# A nanobody on ferredoxin:thioredoxin reductase, mutation by mutation

The target is ferredoxin:thioredoxin reductase, an iron-sulfur enzyme that passes electrons from ferredoxin to thioredoxin; the chain used here may be only one domain of it. The binder is a nanobody, a single antibody domain that grips mainly with three loops, CDR1, CDR2 and CDR3. Nothing here was made or tested in a laboratory: the structures and the binding effects alike are computed predictions.

Target: MNGIEEARRFVERVARRRGWAINPDERFVSFLVEGLARQRDRHGYYLCPCRESWEDREKDRDVVCPCVYAEADIAEYGQCFCGLFFSREAAREGREARSIPERRPPERCP

Starting binder: QVQLVETGGGLVQPGGSLRLSCTASGFSFPLGIMTWYRQAPGKQRELVAVIFVFIDERNYTDSVRGRFTISRDNTKNMVYLQMNSLKPEDTAVYYCNVFLSQSWGQGTQVTVSS

Predicted complex (target, then binder):
């Protein structure tokens, strides 16, 4: 099992456990999954590929996938920050991922 | 508020090269993903290349892999697309985008024809 397949199964497991949909744009999802796989190779955990990080597990625990902001972002915007996870309603409606405001507090950012 | 300006397009013969540039301005959010899209006449806009800025990873759609290279200038908010071995099917308007912005520039026309 290669690291990309492992990361995809992780993403699918997260979506199933949380009751979320995965972004239906398969090409975009594939790019994000590869980013997660690369982060796991570098750090040993699925650190967010879309945010700047401390590269320190304790300082970055809020942005290890699924980030702690994902539930609130999905509830408010129908999607998480990176556009990987959608609410089931947003996915059914065919919504496209878009830029949403950063919920990570500035003091937590590098 | 985000403004994107694409340049570098033109008319080129098959096998030729072009380098596209994108200047992004008017944003105050971290730029974690920069992309190039293209839209041929009568077709939907398609993702061509992506760079994950903070991990320096790049990826491409299969039809351009090995021929196109996405890059950025780390000291400026500029994104580039180096296009080599151009083919007639690469004819399109090319657009850059930053982190899933819903703002789009005018694009830059690339025409590959004998």
């Amino acid at each position: 099992m290669n690291g990309i397949e492992e990361a995809r199964r992780f993403v699918e497991r997260v979506a199933r456990r949380r009751g979320w949909a995965i972004n239906p744009d398969e090409r975009f999802v594939s790019f994000l999954v590869e980013g997660l796989a690369r982060q796991r190779d570098r750090h040993g955990y699925y650190l967010c590929p879309c945010r700047e990080s401390w590269e320190d597990r304790e300082k970055d625990r809020d942005v290890v996938c699924p980030c702690v902001y994902a539930e609130a972002d999905i509830a408010e915007y129908g999607q998480c920050f990176c556009g990987l996870f959608f609410s089931r309603e947003a996915a059914r409606e065919g919504r496209e991922a878009r830029s949403i405001p950063e919920r990570r507090p500035p003091e937590r950012c590098p | 508020q985000v403004q994107l300006v694409e340049t570098g397009g033109g008319l080129v013969q098959p096998g030729g090269s072009l380098r596209l540039s994108c200047t992004a301005s008017g944003f105050s959010f971290p730029l974690g993903i920069m992309t190039w899209y293209r839209q041929a006449p009568g077709k939907q806009r398609e993702l061509v290349a992506v760079i994950f800025v903070f991990i320096d990873e790049r990826n491409y759609t299969d039809s351009v892999r090995g021929r196109f290279t996405i890059s950025r200038d780390n000291t400026k908010n500029m994104v580039y697309l180096q296009m080599n071995s151009l083919k007639p099917e690469d004819t399109a308007v090319y657009y850059c985008n930053v982190f899933l912005s819903q703002s789009w520039g005018q694009g830059t026309q690339v025409t590959v024809s004998s």

Residues are numbered by simple position along each chain, not by an antibody scheme.

In the starting model, CDR2 does much of the work. Its Val50, Phe52 and Asn59 gather around the target's Phe31, on a helix. Phe54 covers a loop formed by Cys50, Arg51 and Glu52, while Ile55 and Glu57 lie along the helix that carries Arg38, Gln39 and Arg42. From CDR1, Ile33 reaches Cys50. From CDR3, Phe99 and Leu100 meet Phe28, Phe81 and the stretch from Ala97 to Ser99. The site is therefore mixed: greasy patches from phenylalanines and cysteines, bordered by charged side chains.

Each trial changes the parent sequence, meaning the best design so far. A mutation is carried forward only if the prediction improves.

## 1. I55V

What happens to affinity for the target when I55V is introduced into CDR2 of the binder? In the parent sequence, Ile55 rests against the target's Gln39 and Pro49, and its backbone hydrogen-bonds to Arg42.

Result: Affinity is predicted to fall, so Ile55 stays. The model gives no reliable placement for the mutant, so its contacts can't be read. Valine is slightly smaller than isoleucine, and the lost nonpolar surface may matter.

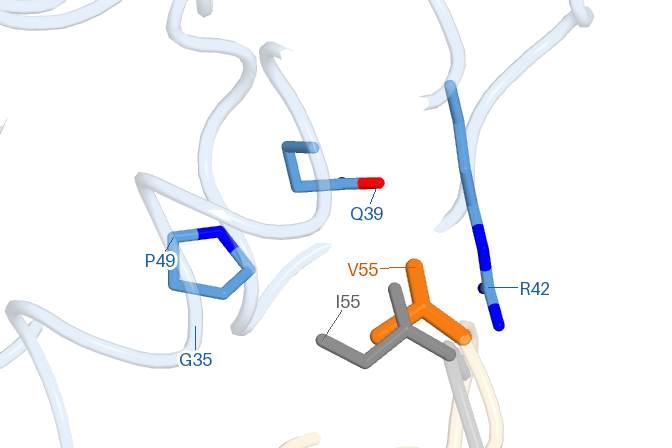
I55V, with the old side chain in gray, the new one in orange and the target's Gly35, Gln39, Arg42 and Pro49 in blue. Throughout, dashed lines are the polar contacts of just the one model drawn; the discussion ignores those that don't recur across predictions.

## 2. E57L

True or false: E57L, in CDR2, strengthens binding to the target. Glu57 lies against the target's Arg38 and forms salt bridges with Arg38 and Arg42.

Result: True, binding is predicted to improve, and E57L joins the parent sequence. Leu57 now touches Glu34 and Arg38, and Ile55 also reaches Arg38. Giving up salt bridges looks costly, but a neutral side chain may sit more easily beside the acidic Glu34.

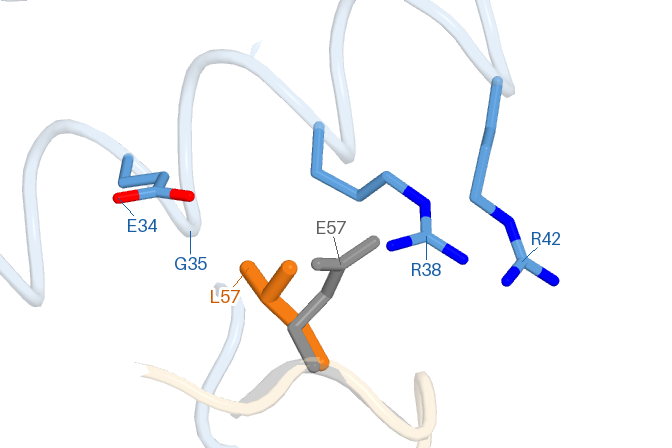
E57L beside the target's Glu34, Gly35, Arg38 and Arg42.

## 3. F54V

Does F54V, in CDR2, improve or worsen binding to the target? Phe54 covers the target's Cys50, Arg51 and Glu52.

Result: It worsens it, by a large predicted margin, and the parent sequence keeps Phe54. No trustworthy pose emerges, so there are no new contacts to compare. Valine is much smaller and has no aromatic ring, which probably leaves this loop poorly covered.

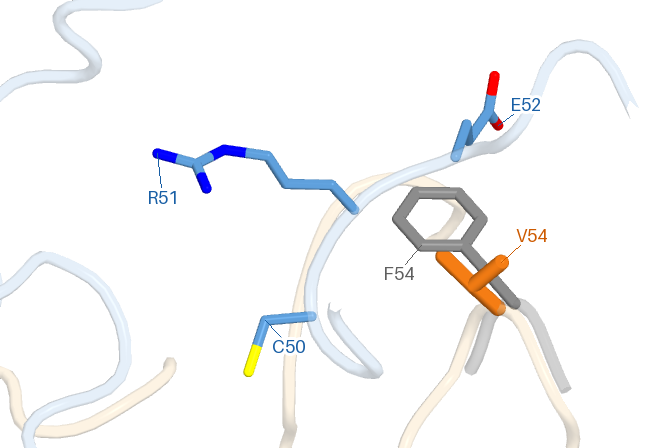
F54V beside the target's Cys50, Arg51 and Glu52.

## 4. I55P

In which direction does I55P push binding? In the current parent sequence, Ile55 sits against the target's Arg38 and Gln39.

Result: Sharply downward, according to the prediction, so the mutation is dropped. Again the model can't place the mutant with confidence. Proline restricts the backbone and can't donate a backbone hydrogen bond, so it may disturb the shape of CDR2.

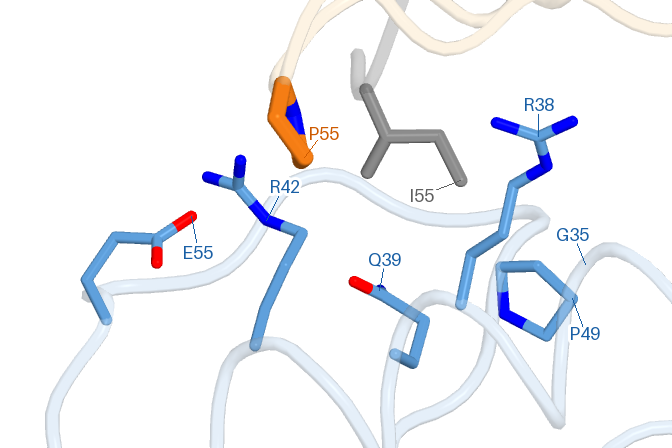
I55P among the target's Gly35, Arg38, Gln39, Arg42, Pro49 and Glu55.

## 5. F52V

What would you expect F52V, in CDR2, to do to the strength of binding, if anything? Phe52 touches the target's Phe31, Leu32 and Pro49.

Result: Probably weaken it, so Phe52 remains in the parent sequence. Val52 keeps Phe31 and Pro49 but loses Leu32. Nearby, Leu47 lets go of Phe31 and Asn59 loses its hydrogen bond to Glu34, though Ile55 gains Gly35 and Leu57 gains Phe31. Valine's short side chain, branched next to the backbone, may be a poor fit here.

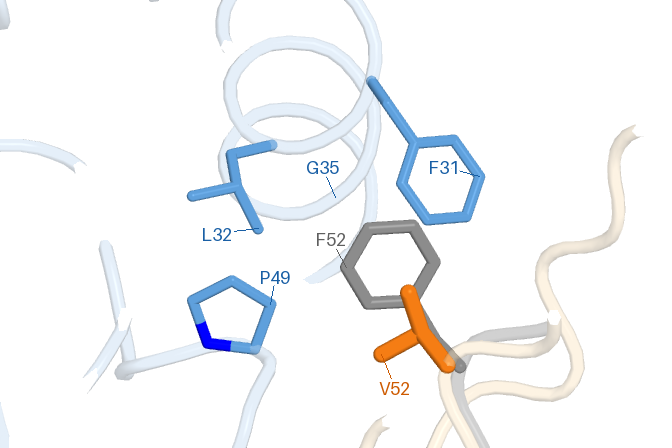
F52V beside the target's Phe31, Leu32, Gly35 and Pro49.

## 6. G32F and D56G

What happens to affinity for the target when G32F, in CDR1, and D56G, in CDR2, are introduced together? Gly32 only grazes the target's Cys50, and Asp56 only grazes Arg38.

Result: Affinity is predicted to fall, and neither mutation is kept. Phe32 gains contact with Cys50 and Phe81, but Gly56 has no lasting contact and Ile55 loses Gln39. Removing an acidic side chain near Arg38 may contribute, though the pair can't show which mutation does the harm.

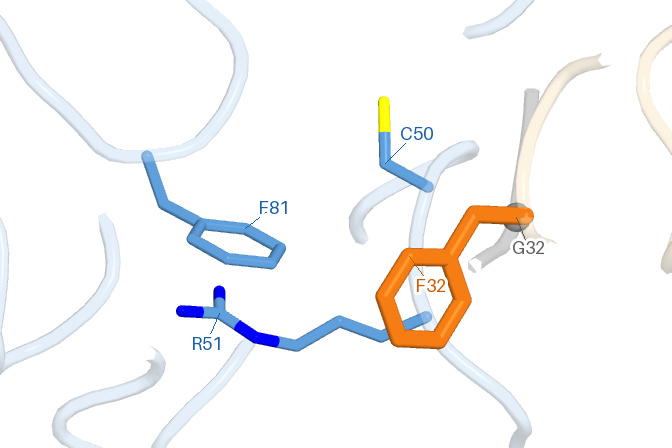
G32F beside the target's Cys50, Arg51 and Phe81.

## 7. S101G

True or false: S101G, in CDR3, strengthens binding to the target. Ser101 has no lasting contact with the target.

Result: False; binding is predicted to be essentially unchanged, and the parent sequence stands. Gly101 brushes Arg98 and Ser99, and Phe52 gains Cys50, while Leu100 loses Phe28, Ala97 and Arg98. The contacts don't explain why such losses cost so little, but Ser101 itself had little to lose.

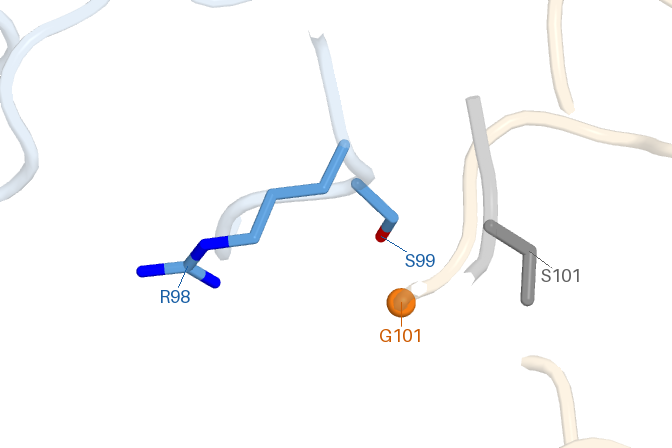
S101G near the target's Arg98 and Ser99, with the old binder laid onto the new pose.

## 8. Q102K

Can you tell whether Q102K, in CDR3, improves or worsens binding to the target? Gln102 lies against the target's Arg98.

Result: Neither; it is predicted to be neutral, and Gln102 stays. Lys102 forms a salt bridge with Glu96 but no longer rests on Arg98. Elsewhere, Ile55 trades Gln39 for Arg42 and Phe99 gains Leu32. The new charge pair may be offset by placing a positive lysine near the positive Arg98.

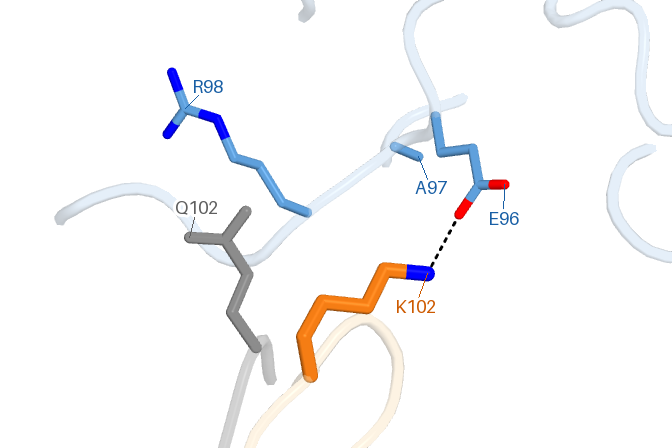
Q102K beside the target's Glu96, Ala97 and Arg98.

## 9. P30G and R58A

In which direction do P30G, in CDR1, and R58A, in CDR2, push binding when made together? Neither Pro30 nor Arg58 has a lasting contact with the target.

Result: Upward, by prediction, and both mutations enter the parent sequence. Gly30 just brushes Phe81, and Ala58 still touches nothing. The larger changes are next door: Leu31 now meets Cys50 and Cys82, and the backbones of Gly32 and the target's Cys50 hydrogen-bond. Leu47 loses Phe31. Glycine is more flexible than proline, which may help CDR1 settle, but the two mutations aren't separated.

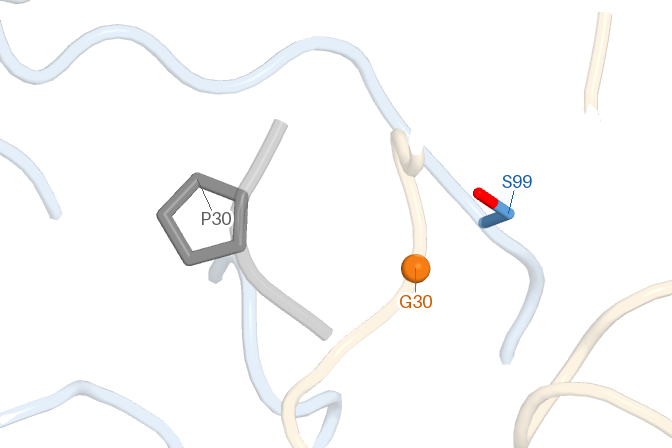
P30G near the target's Ser99, with the old binder laid onto the new pose.

## 10. F52L

What would you expect F52L, in CDR2, to do to the strength of binding, if anything? In this parent sequence, Phe52 touches the target's Phe31, Leu32, Gly35 and Pro49.

Result: Probably strengthen it, so F52L is carried forward. Leu52 itself keeps only Phe31. Around it, Ile55 gains Gly35, Leu57 gains Phe31, and Ile33 swaps Phe31 for Phe28. A smaller but still nonpolar side chain may leave its neighbors more room.

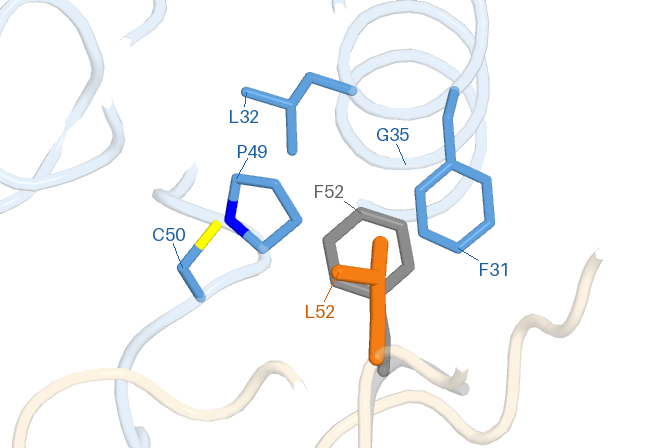
F52L beside the target's Phe31, Leu32, Gly35, Pro49 and Cys50.

## 11. L31E

What happens to affinity for the target when L31E is introduced into CDR1? Leu31 sits against the target's Cys50, Phe81 and Cys82.

Result: Affinity is predicted to fall, and Leu31 is retained. Glu31 merely grazes Phe81, the backbone hydrogen bond between Gly32 and Cys50 disappears, and Leu100 loses Ser99. A charged side chain is a poor match for this largely nonpolar patch, which is the likely reason.

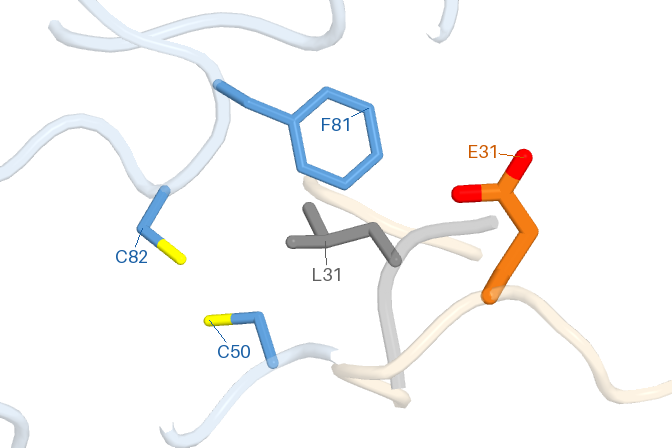
L31E beside the target's Cys50, Phe81 and Cys82.

## 12. N59Y

True or false: N59Y, in CDR2, strengthens binding to the target. Asn59 rests on the target's Phe31.

Result: False; binding is predicted to get much weaker, and the parent sequence is unchanged. Tyr59 touches more of the target, namely Arg27, Phe28 and Phe31, but the whole pose shifts. Leu31 loses Phe81 and Cys82, and Gly32 loses its backbone bond to Cys50. Binder Asp62 gains a salt bridge with Arg27, while binder Arg65 ends up near that same positive charge. Tyrosine's bulk probably pushes the nanobody out of its better position.

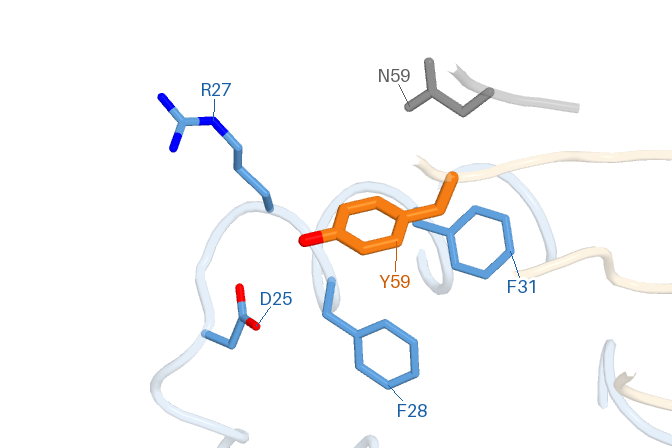
N59Y beside the target's Asp25, Arg27, Phe28 and Phe31.

## 13. L100G

Does L100G, in CDR3, improve or worsen binding to the target? Leu100 lies against the target's Ala97, Arg98 and Ser99.

Result: It improves it, by prediction, and L100G joins the parent sequence. Gly100 has no side chain to offer, but its backbone hydrogen-bonds with that of Ser99. Phe99 gains Ala97, the backbone of Asp56 bonds to Arg38, and Leu31 loses Cys82. Removing bulk may let CDR3 lie closer here.

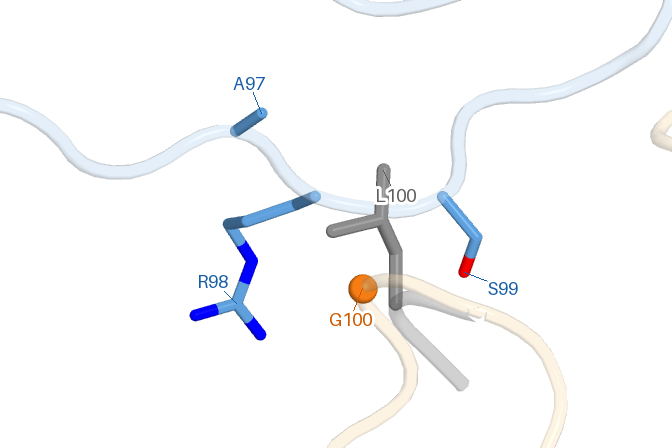
L100G beside the target's Ala97, Arg98 and Ser99.

## 14. F29H and F54V

In which direction do F29H, in CDR1, and F54V, in CDR2, push binding when combined? Phe29 has no lasting contact, while Phe54 covers the target's Cys50, Arg51 and Glu52.

Result: Far downward, the prediction says, and both are rejected. His29 finds Glu102, but Val54 keeps only Arg51 and Glu52. Leu31 loses Phe81, and the backbone bonds from Gly32 to Cys50 and from Asp56 to Arg38 vanish. F54V alone was also predicted to be very damaging in an earlier parent, so lost aromatic surface is a likely cause, though this pair doesn't prove it.

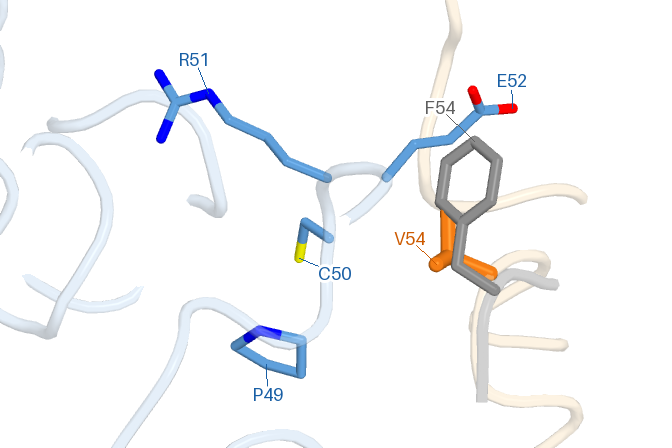
F54V beside the target's Pro49, Cys50, Arg51 and Glu52.

## 15. S28T and G32F

What would you expect S28T and G32F, both in CDR1, to do to the strength of binding, if anything? Ser28 has no lasting contact, and Gly32 shares a backbone hydrogen bond with the target's Cys50.

Result: Probably nothing, so the parent sequence stays as it is. Thr28 skims Ser99. Phe32 covers Cys50, Phe81 and Cys82 but loses the backbone bond. Phe29 gains Ile100, Pro101 and Glu102, while Leu31 loses Phe81, Ile33 loses Cys50 and Ile55 loses Gln39. The new aromatic contacts may simply replace what is given up.

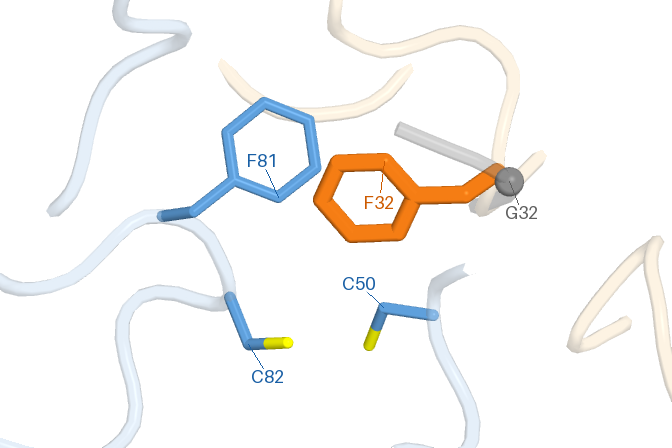
G32F beside the target's Cys50, Phe81 and Cys82.

## 16. F99Y

What happens to affinity for the target when F99Y is introduced into CDR3? Phe99 sits against the target's Phe28 and Ala97.

Result: Affinity is predicted to hold steady, and Phe99 is kept. Tyr99 retains both contacts and adds a hydrogen bond to Asn23. Leu31 gains Cys82, while Ile55 loses Gln39. The new bond may only repay the cost of bringing a polar group into a greasy spot.

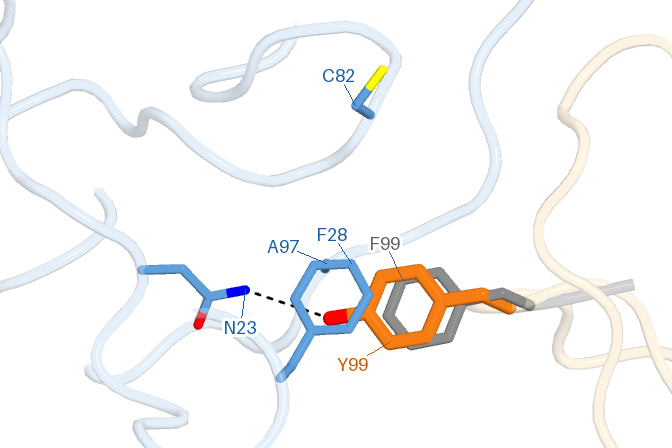
F99Y beside the target's Asn23, Phe28, Cys82 and Ala97.

## 17. F29H

True or false: F29H, in CDR1, strengthens binding to the target. Phe29 has no lasting contact with the target.

Result: False; binding is predicted to be essentially unchanged, and Phe29 stays. His29 meets Glu102, but the backbone bond from Asp56 to Arg38 is lost, which may cancel the gain. With F29H neutral alone, the steep predicted fall in trial 14 points mainly to F54V.

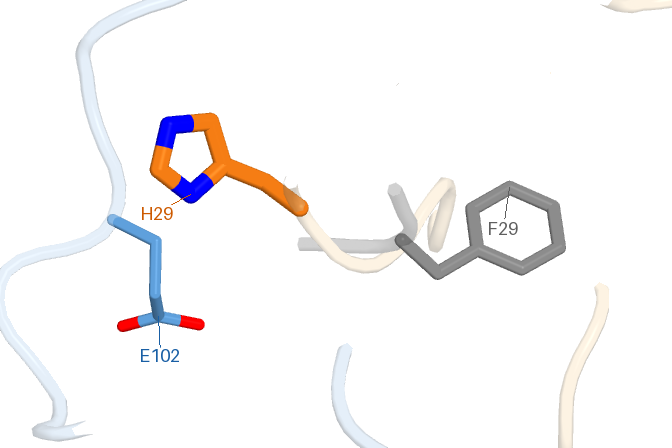
F29H beside the target's Glu102.

## 18. F54Y and L57E

Do F54Y and L57E, both in CDR2, improve or worsen binding to the target when combined? Phe54 covers the target's Cys50, Arg51 and Glu52; Leu57 touches Phe31, Glu34 and Arg38.

Result: They worsen it, by a large predicted margin, and neither is kept. Tyr54 holds all three of its contacts. Glu57 regains a salt bridge with Arg38 but sits near the like charge of Glu34 and loses Phe31. The backbone bonds from Gly32 to Cys50 and from Asp56 to Arg38 also go, as does Phe99's contact with Ala97. Repulsion from Glu34 is a plausible contributor, but the added hydroxyl on residue 54 can't be cleared.

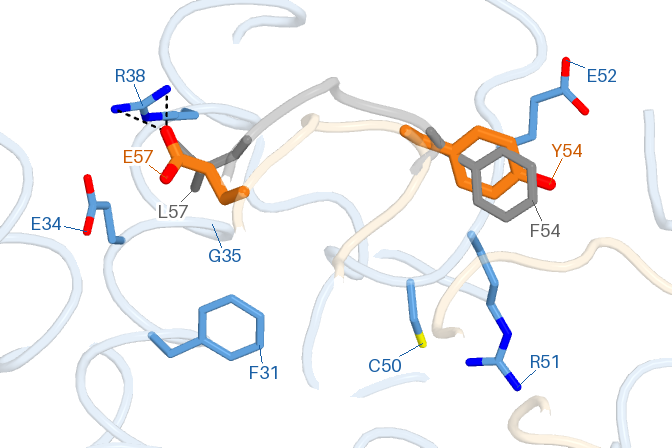
F54Y and L57E among the target's Phe31, Glu34, Gly35, Arg38, Cys50, Arg51 and Glu52.

## The best design

The overall best is the parent sequence set in trial 13. It carries P30G, F52L, E57L, R58A and L100G, and is predicted to bind far better than the starting design.

Final binder: QVQLVETGGGLVQPGGSLRLSCTASGFSFGLGIMTWYRQAPGKQRELVAVILVFIDLANYTDSVRGRFTISRDNTKNMVYLQMNSLKPEDTAVYYCNVFGSQSWGQGTQVTVSS

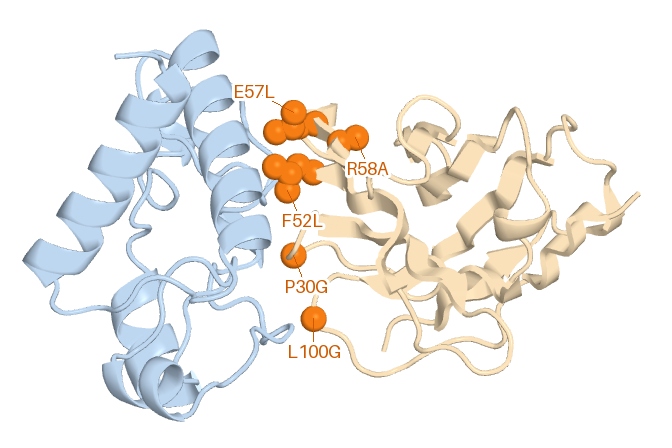
The whole final complex, with the target in pale blue, the binder in pale orange and the side chains that differ from the start as orange spheres.

## What this target wants from a binder

The predictions favor a nonpolar CDR2 centered on the target's Phe31 and the loop at Cys50 to Glu52. Position 54 wants phenylalanine: valine fails badly, and tyrosine remains unresolved because it was tried only alongside L57E. Position 55 wants isoleucine, with valine worse and proline much worse. Position 52 favors leucine over phenylalanine, while valine did worse than phenylalanine in an earlier parent.

Position 57 favors leucine over glutamate, despite the arginines nearby; a salt bridge isn't automatically a gain when Glu34 is also close. Position 59 should stay small, since tyrosine shifts the whole pose.

In CDR1, position 31 wants a greasy side chain such as leucine for the patch around Cys50, Phe81 and Cys82, not an acid. Glycine at 30 came with R58A, so their shared benefit can't be divided. In CDR3, glycine at 100 beats leucine, and position 99 accepts phenylalanine or tyrosine equally well. Positions 29, 101 and 102 tolerated the single changes tried.

Above all, avoid judging a mutation by its own contacts alone. N59Y gained contacts and was predicted to do far worse; F52L and L100G gave up side-chain contacts and were predicted to do better.